# Side-chain swaps in a nanobody against a bacterial kinase

The target is 4-diphosphocytidyl-2-C-methyl-D-erythritol kinase from Bacteroidota.

Target sequence: MIVFPNAKINLGLRILRKRTDGFHDIETIMIPIGLSDALEIVPSADGEFAFTSSGIAIQCDPEENLCVKAFRMMQRKYGLPEVKIHLHKAIPAGAGLGGGSSDAAFALKLTRRLFSIKVCGNELLEMAAALGSDCPFFIENITSVASGRGEALQPFPLSLKGYHLLLVKPDINVSTPWAYKSITPSGIPLPAPDQLQENPDAWDAMLVNDFEPAVMKSYPEIKEVRDRIRGLGAFYTAMSGSGSAVFGLFKSAPFVRKEDFSGMFVWQELR

Starting nanobody, numbered sequentially rather than by an antibody scheme: QVQLQESGGGLVQPGGSLRLSCAASGTTVSRNFMGWYRQAPGKERELVASIYDDGSTNYAESVEGRFTISRDNVKNTLYLQMNSLKPEDTAMYYCRDFTSGSWGQGTQVTVSS

Folding the sequences together gives this model.
């Protein structure tokens, strides 16, 4: 049985305050996008576990991969037989796109289907939260606002239908802990959803990612990518998460030349 | 505080040329990311040309090879040289400073036979 764990982007990311426990209160709109991995899980005919991968290289022990951890959590709880897992990675790691968290959430959902497990939605969300803070988003996999530390999710009625997405990841990895240490909380919440849907040309001013100033000061190439996307005619540009991926939204398909993003990861889709 | 004023529009025959100017105050054109947009009647405003802070440029496919964006550091002015003009280039042309997000008020270009 095969599924396609998708990436996400952030429309706006506000860092409201630093908490006394050292974490931050945030608000961000998370939107699923069409860029996806491929994940296959099948029952093992020989009773042996196997994990294989293709696409973008994975450097960790197979048992440390979040999709394997997701299966092992389900296996331990429900007494499941061994499986063979294949993961094709197309979502770049360390890009603010949630690829690993998506793989884990989809592994939970696929394992439930494969073995006909009766588990309620709340319990599945708790399992996802134990695997990673972003994993619960990919369980329901709908446009949502995330609040608190990122764990509190509510559906958010914002549509990108009819827009073209351009997403670019430069060959830079930004440490999320470093990004949090480098910012000053803005204290500014996200705007109400009705204002956003009617005024897409105002999104540059309304949907601000609070990581951008510090990250782009320290990594000027990320700013250059943002500006290049904007200079192609994007009506909205932003970094996804703490970076390094940058995306733009266009009212018509952008004309992207070979030399525009040489040596970088590039993804385009119609919404 | 950032103010942009376009000039140089007018009526021109097909195949003709015009040079648009955008005089800026409250910002420095020589190092800013800037661009030209146009809006034809009944259409969305569209990007025509961009000049990045490093001086590199981008052009819409419809104008590449015919239009040239440039800037003059002494006059603090952005230019759009438009050659081989076509009736479909008829539009209101706007200057934008991406650094401040500011727009000019526009200058009309009309290309008619």
């Amino acid at each position: 049985m095969i599924v396609f764990p998708n990436a996400k982007i952030n429309l706006g990311l506000r860092i409201l305050r630093k908490r006394t426990d050292g974490f931050h209160d945030i608000e961000t709109i998370m939107i699923p996008i069409g860029l996806s991995d491929a994940l296959e899980i099948v029952p093992s005919a020989d009773g042996e576990f196997a994990f294989t991968s293709s696409g973008i290289a994975i450097q960790c022990d197979p048992e440390e991969n979040l999709c394997v951890k997701a299966f092992r959590m389900m296996q331990r709880k429900y007494g499941l037989p061994e499986v063979k897992i294949h993961l094709h990675k197309a979502i770049p790691a360390g890009a603010g796109l949630g690829g690993g968290s998506s793989d884990a959430a989809f592994a939970l959902k696929l394992t439930r289907r494969l073995f006909s497990i009766k588990v309620c939605g709340n319990e599945l969300l708790e399992m996802a939260a134990a695997l990673g803070s972003d994993c619960p988003f990919f369980i329901e996999n709908i446009t949502s606002v995330a609040s608190g530390r990122g764990e509190a999710l509510q559906p958010f009625p914002l549509s990108l239908k009819g827009y073209h997405l351009l997403l670019v990841k430069p060959d830079i990895n930004v440490s999320t802990p470093w990004a949090y240490k480098s910012i000053t909380p803005s204290g500014i919440p996200l705007p109400a959803p009705d204002q956003l849907q009617e005024n897409p040309d105002a999104w540059d001013a309304m949907l601000v990612n609070d990581f951008e100033p510090a990250v782009m000061k320290s990594y000027p190439e990320i700013k250059e990518v943002r500006d290049r996307i904007r200079g192609l005619g994007a009506f909205y540009t932003a970094m996804s998460g703490s970076g390094s991926a940058v995306f733009g939204l266009f009212k018509s398909a952008p004309f992207v030349r070979k030399e525009d993003f040489s040596g970088m990861f590039v993804w385009q889709e119609l919404r | 505080q950032v103010q942009l004023q376009e000039s140089g529009g007018g009526l021109v025959q097909p195949g003709g040329s015009l040079r648009l100017s955008c005089a800026a105050s409250g910002t420095t054109v020589s190092r800013n990311f800037m661009g030209w947009y146009r809006q034809a009647p009944g259409k969305e405003r569209e990007l025509v040309a961009s000049i990045y802070d490093d001086g590199s440029t981008n052009y819409a496919e419809s104008v590449e090879g015919r239009f040239t964006i440039s800037r003059d550091n002494v006059k603090n002015t952005l230019y759009l040289q438009m050659n081989s003009l076509k009736p479909e280039d008829t539009a209101m042309y706007y200057c934008r400073d991406f650094t401040s997000g500011s727009w000019g008020q526009g200058t009309q270009v009309t290309v008619s036979s």

All structures and effects of sequence changes described here are computed predictions, not measurements.

1. The D53S/S100T variant is set against the starting design, the first incumbent, and its predicted binding is weaker. In the binder's CDR2 loop, D53 forms a salt bridge with target K223, although it also lies near the like-charged D227. Serine makes no lasting contact, nor does either residue at CDR3 position 100. Binder L47 also shifts from target L232 to G231, and binder Y59 loses its backbone hydrogen bond to target R257. The lost bridge is a plausible cause, but this pair does not isolate it.

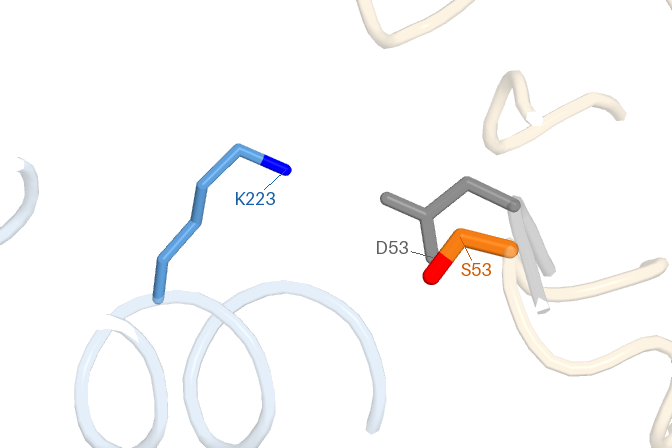
D53S near target K223, with the old side chain in gray, the new one in orange and the target residue in blue. These views use one predicted model apiece and draw its polar contacts as dashes; a bond that most other predictions lack is treated as absent in the text.

2. Variant Y52Q/N58Y shows a large loss in predicted affinity. In the incumbent's CDR2, Y52 lies against target helix residues D227, R228 and G231 and hydrogen bonds to the R228 backbone. Binder N58 hydrogen bonds to target R257 and the backbone of G231. The variant cannot be placed reliably on the target, so its new contacts are unknown and neither swap can be singled out.

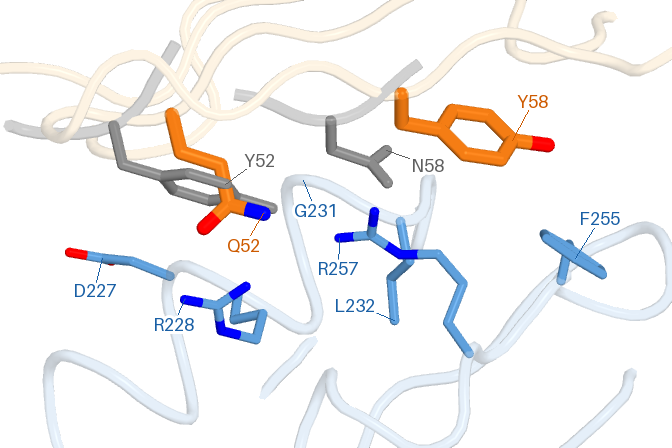
Y52Q/N58Y with target D227, R228, G231, L232, F255 and R257.

3. Given D53V, predicted binding drops. Valine gives up the salt bridge to target K223 and finds no stable partner. Elsewhere, binder E61 leaves target F255, binder L47 gains contact with target G231, and binder R96 comes near target R230, another positive charge. Two uncharged replacements now suggest that the acid at position 53 helps this incumbent, despite the nearby target D227.

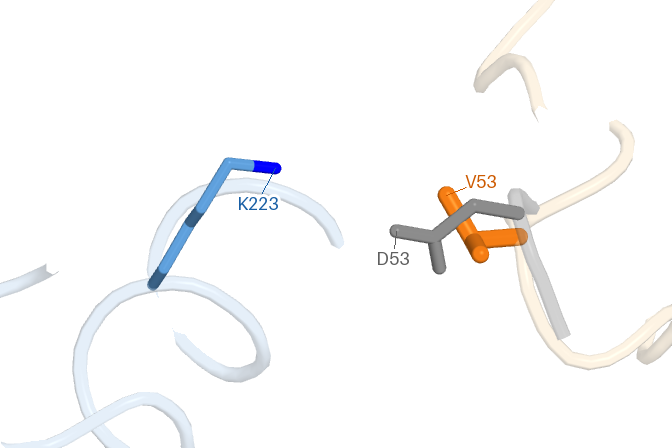
D53V beside target K223.

4. Set against the incumbent, F33K/S56D is predicted to bind far more weakly. F33, in the binder's CDR1, rests on target D227, R230 and G231, while binder S56 only grazes target R228. No dependable bound arrangement emerges for the variant. Glycine has no side chain, so target G231 probably leaves a flat patch of helix that suits a nonpolar ring better than a charged chain, though S56D may contribute too.

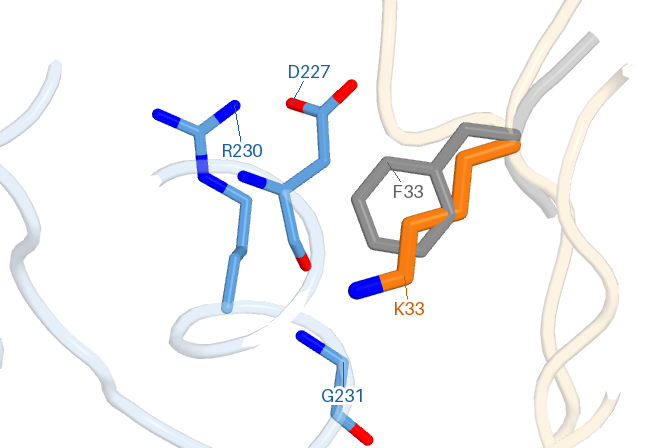
F33K overlaid on the incumbent's pose, with target D227, R230 and G231.

5. Variant N58D/Y59H brings a large loss in computed affinity, and its position on the target is uncertain. Binder Y59 bonds to target R257 through its backbone, which histidine could also do. Aspartate at 58, however, lacks the amide with which asparagine can donate a hydrogen bond to the backbone of target G231. A negative charge facing that carbonyl is a possible explanation, although the swaps are not separated.

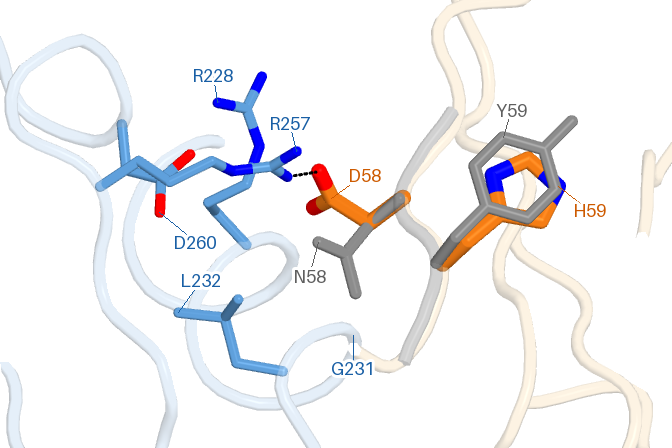
N58D/Y59H with target R228, G231, L232, R257 and D260.

6. With S50D, modelled binding drops sharply. The small CDR2 serine sits directly against target G231 and hydrogen bonds to its backbone. The variant yields no trustworthy complex to inspect, but aspartate is larger and costly to strip of water, so it probably fits poorly this close to the helix.

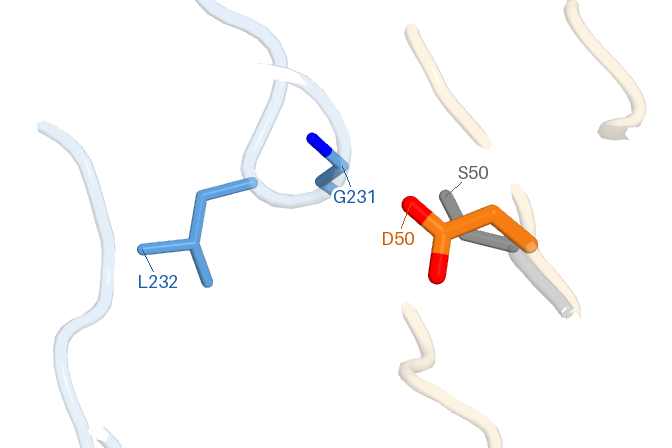
S50D overlaid on the incumbent's pose, beside target G231 and L232.

7. The Y52L/F98Y variant is compared with the incumbent, and its predicted binding is far inferior. Leucine removes the ring and hydroxyl that binder Y52 presents to target D227, R228 and G231. The other swap adds a hydroxyl to the CDR3 ring that leans on target R230. With two changes and no reliable placement, either could be responsible.

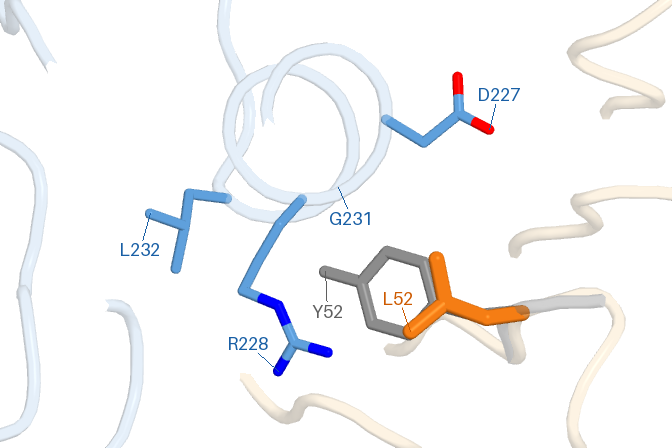
Y52L overlaid on the incumbent's pose, with target D227, R228, G231 and L232.

8. Variant N58T gives a large loss in expected affinity, with no convincing bound structure. Threonine is polar, like asparagine, but is shorter and branches next to the backbone. It plausibly loses the hydrogen bonds to target G231 and R257 without reaching anything in exchange.

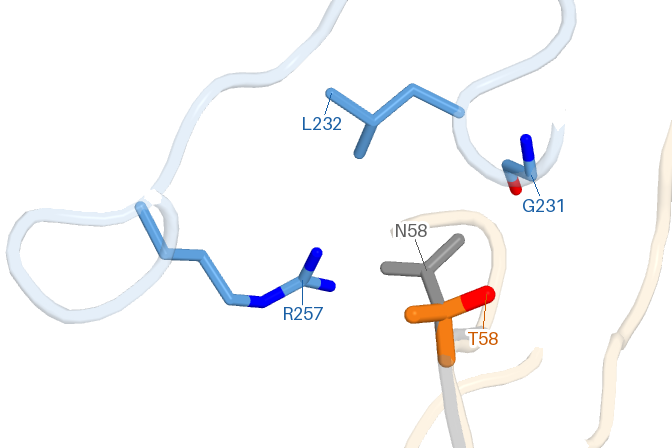
N58T overlaid on the incumbent's pose, near target G231, L232 and R257.

9. Given F33R/D53N, predicted binding falls steeply. The binder loses both the ring that covers target D227, R230 and G231 and the charge that pairs with target K223. The new contacts cannot be established. Both swaps make the binder more positive, which may be unwelcome at a site already rich in lysine and arginine.

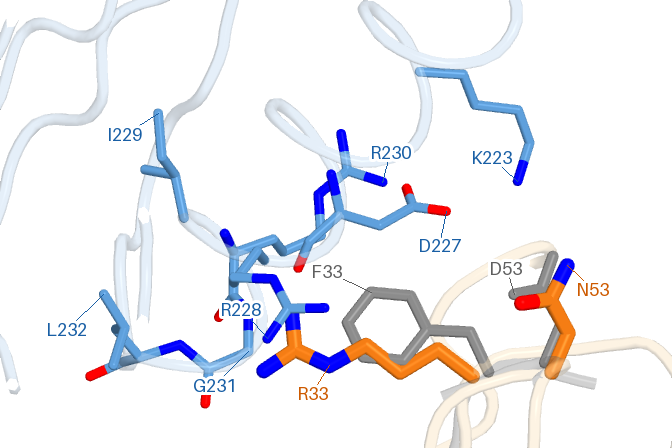
F33R/D53N overlaid on the incumbent's pose, with target K223 and D227 through L232.

10. Y52L alone is set against the incumbent, and its computed binding is far weaker, with no well-defined complex. This swap is therefore enough to cause a loss like that of variant 7. Leucine remains hydrophobic, so the position probably needs more than that: a flat face along the target helix, a hydroxyl that reaches the backbone of target R228, or both.

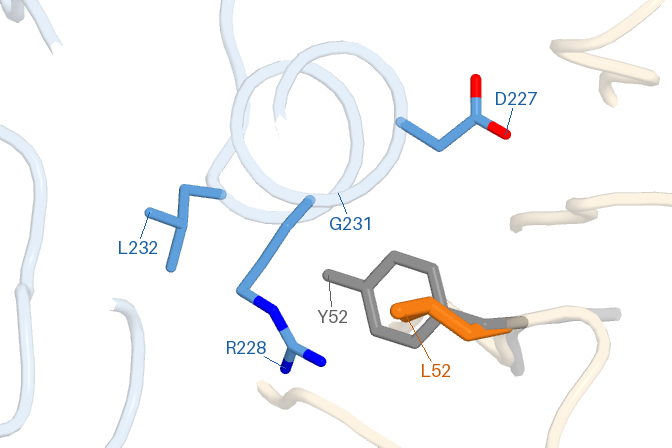
Y52L beside target D227, R228, G231 and L232.

11. Variant F33K shows a large loss in predicted affinity, so lysine does this damage without the S56D of variant 4. It could in principle pair with target D227, but no credible placement is found. Its thin, charged chain seems a poor substitute for a ring spread over target G231 and R230.

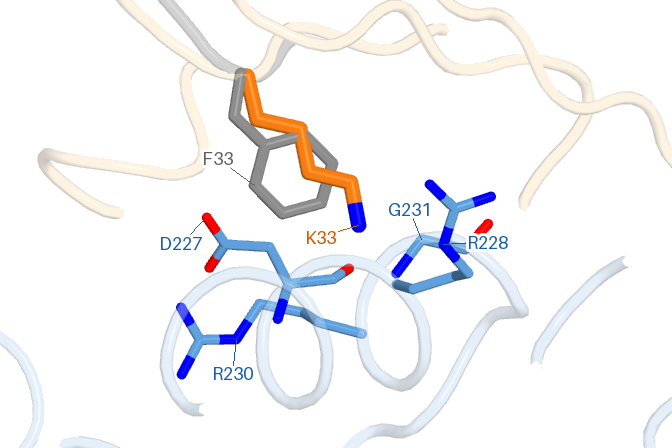
F33K overlaid on the incumbent's pose, with target D227, R228, R230 and G231.

12. With Y52N, expected binding drops heavily, and the bound geometry is unresolved. Asparagine can form hydrogen bonds, but is probably too short to reach the backbone of target R228 or to cover D227 and G231. Neither polar nor aliphatic replacements have matched the tyrosine, and the starting design is still the incumbent.

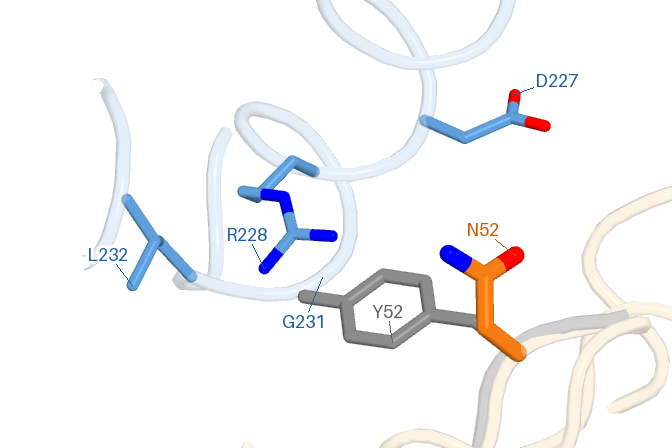
Y52N overlaid on the incumbent's pose, near target D227, R228, G231 and L232.

13. The Y59Q/F98Y variant is set against the incumbent, and its predicted binding is superior. Binder Q59 keeps the backbone hydrogen bond to target R257, and binder Y98 rests on target R230 as phenylalanine did. These unchanged contacts do not explain the gain, and neither swap can take the credit alone. Both are carried forward in the new incumbent.

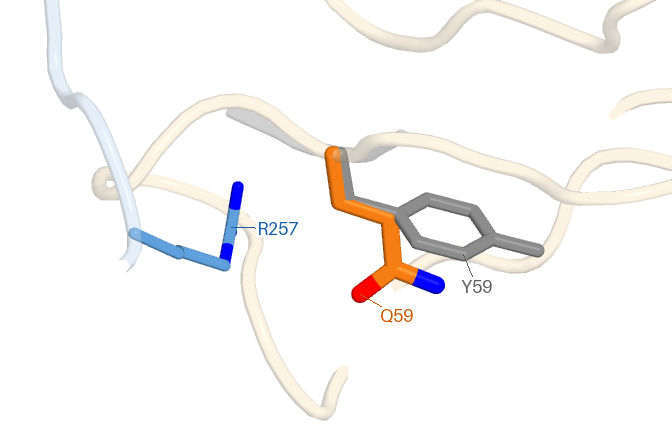
Y59Q beside target R257.

14. Variant S56Q/Y98R brings a large loss in modelled affinity and cannot be positioned with confidence. In the incumbent, S56 now hydrogen bonds to target R228, while the Y98 ring lies against target R230. Aromatic rings pair well with arginine, whereas a second arginine may repel it. The longer glutamine could also disturb the bond at binder position 56, so the cause remains open.

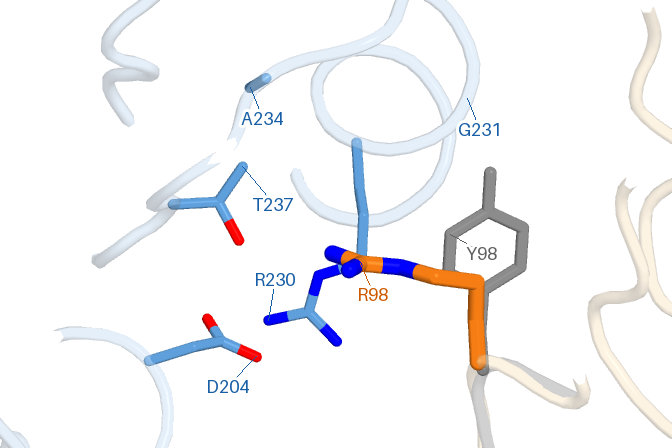
Y98R overlaid on the incumbent's pose, with target D204, R230, G231, A234 and T237.

15. Given S50R, computed binding drops sharply, again without a reliable complex. Arginine puts a long, positive chain where serine fits against target G231 and bonds to its backbone. Since aspartate also fares badly here, the likely problem is bulk or buried charge of either sign.

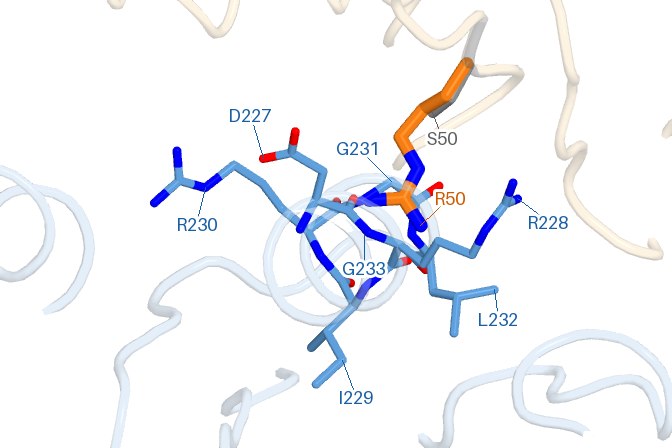
S50R overlaid on the incumbent's pose, with target D227 through G233.

16. Compared with the incumbent, N58H is predicted to bind more strongly. Histidine gives up asparagine's hydrogen bonds to target G231 and R257 and instead settles against target L232 and F255. Binder E64 also gains contact with F255. A compact ring on this hydrophobic patch appears to more than repay the lost bonds, as threonine presumably could not. N58H joins Y59Q/F98Y in the incumbent.

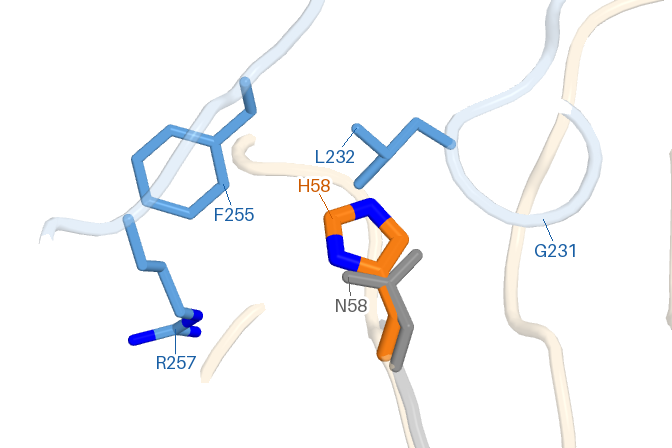
N58H with target G231, L232, F255 and R257.

17. Variant F33Y shows a large loss in predicted affinity, and its contacts cannot be assigned. Only a hydroxyl is added to the ring that lies on target D227, R230 and G231. That group may clash or be buried without a partner, which suggests a snug site for a nonpolar ring. The same swap is accommodated at binder position 98, so how conservative it is depends on its surroundings.

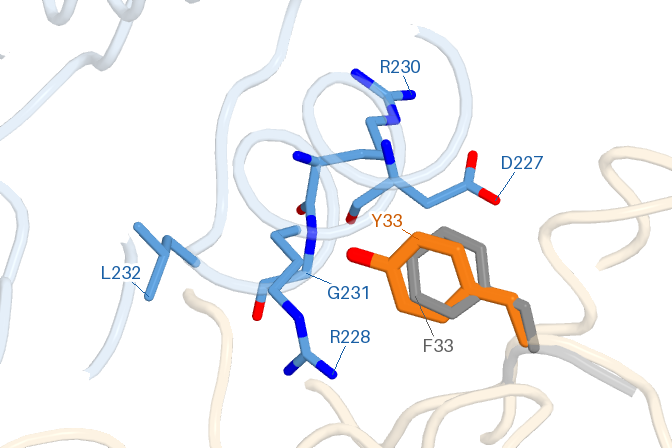
F33Y overlaid on the incumbent's pose, with target D227, R228, R230, G231 and L232.

The best design overall carries N58H/Y59Q/F98Y. It is predicted to bind far better than the start, with moderate confidence in the modelled interface.

Final sequence: QVQLQESGGGLVQPGGSLRLSCAASGTTVSRNFMGWYRQAPGKERELVASIYDDGSTHQAESVEGRFTISRDNVKNTLYLQMNSLKPEDTAMYYCRDYTSGSWGQGTQVTVSS

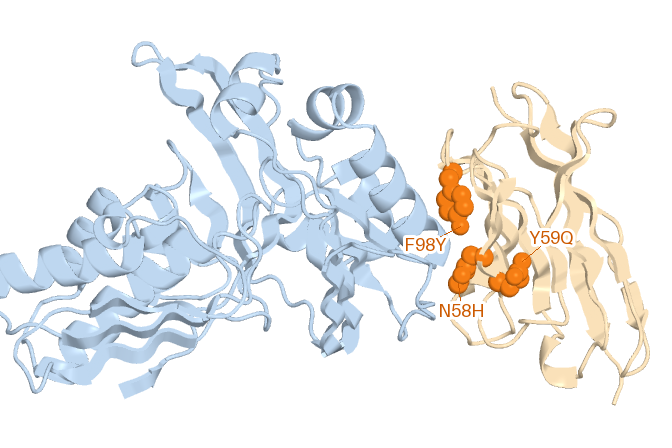
The final complex, with the target in pale blue, the binder in pale orange and the N58H/Y59Q/F98Y side chains as orange spheres.

The predictions favor a binder that fits closely around the target helix at G231, with phenylalanine at binder position 33, a small hydrogen-bonding serine at 50 and tyrosine at 52. Beside this core, they favor histidine at 58 against target L232 and F255, and an aromatic ring at 98 against target R230. Binder position 59 accepts glutamine. Framework contacts, untested by swaps, complete the interface: binder L47 meets target L232 and G233, binder E61 touches target F255, and binder E44 and E64 pair with target K251 and R257, respectively.

An acid at binder position 53 is preferred in the starting design, although the final model lacks its bridge to target K223 and shows one between binder D54 and target R228. The predictions argue most strongly against charge or an added hydroxyl at binder position 33, larger charged residues at 50, removing the tyrosine at 52, and a short, branched side chain at 58.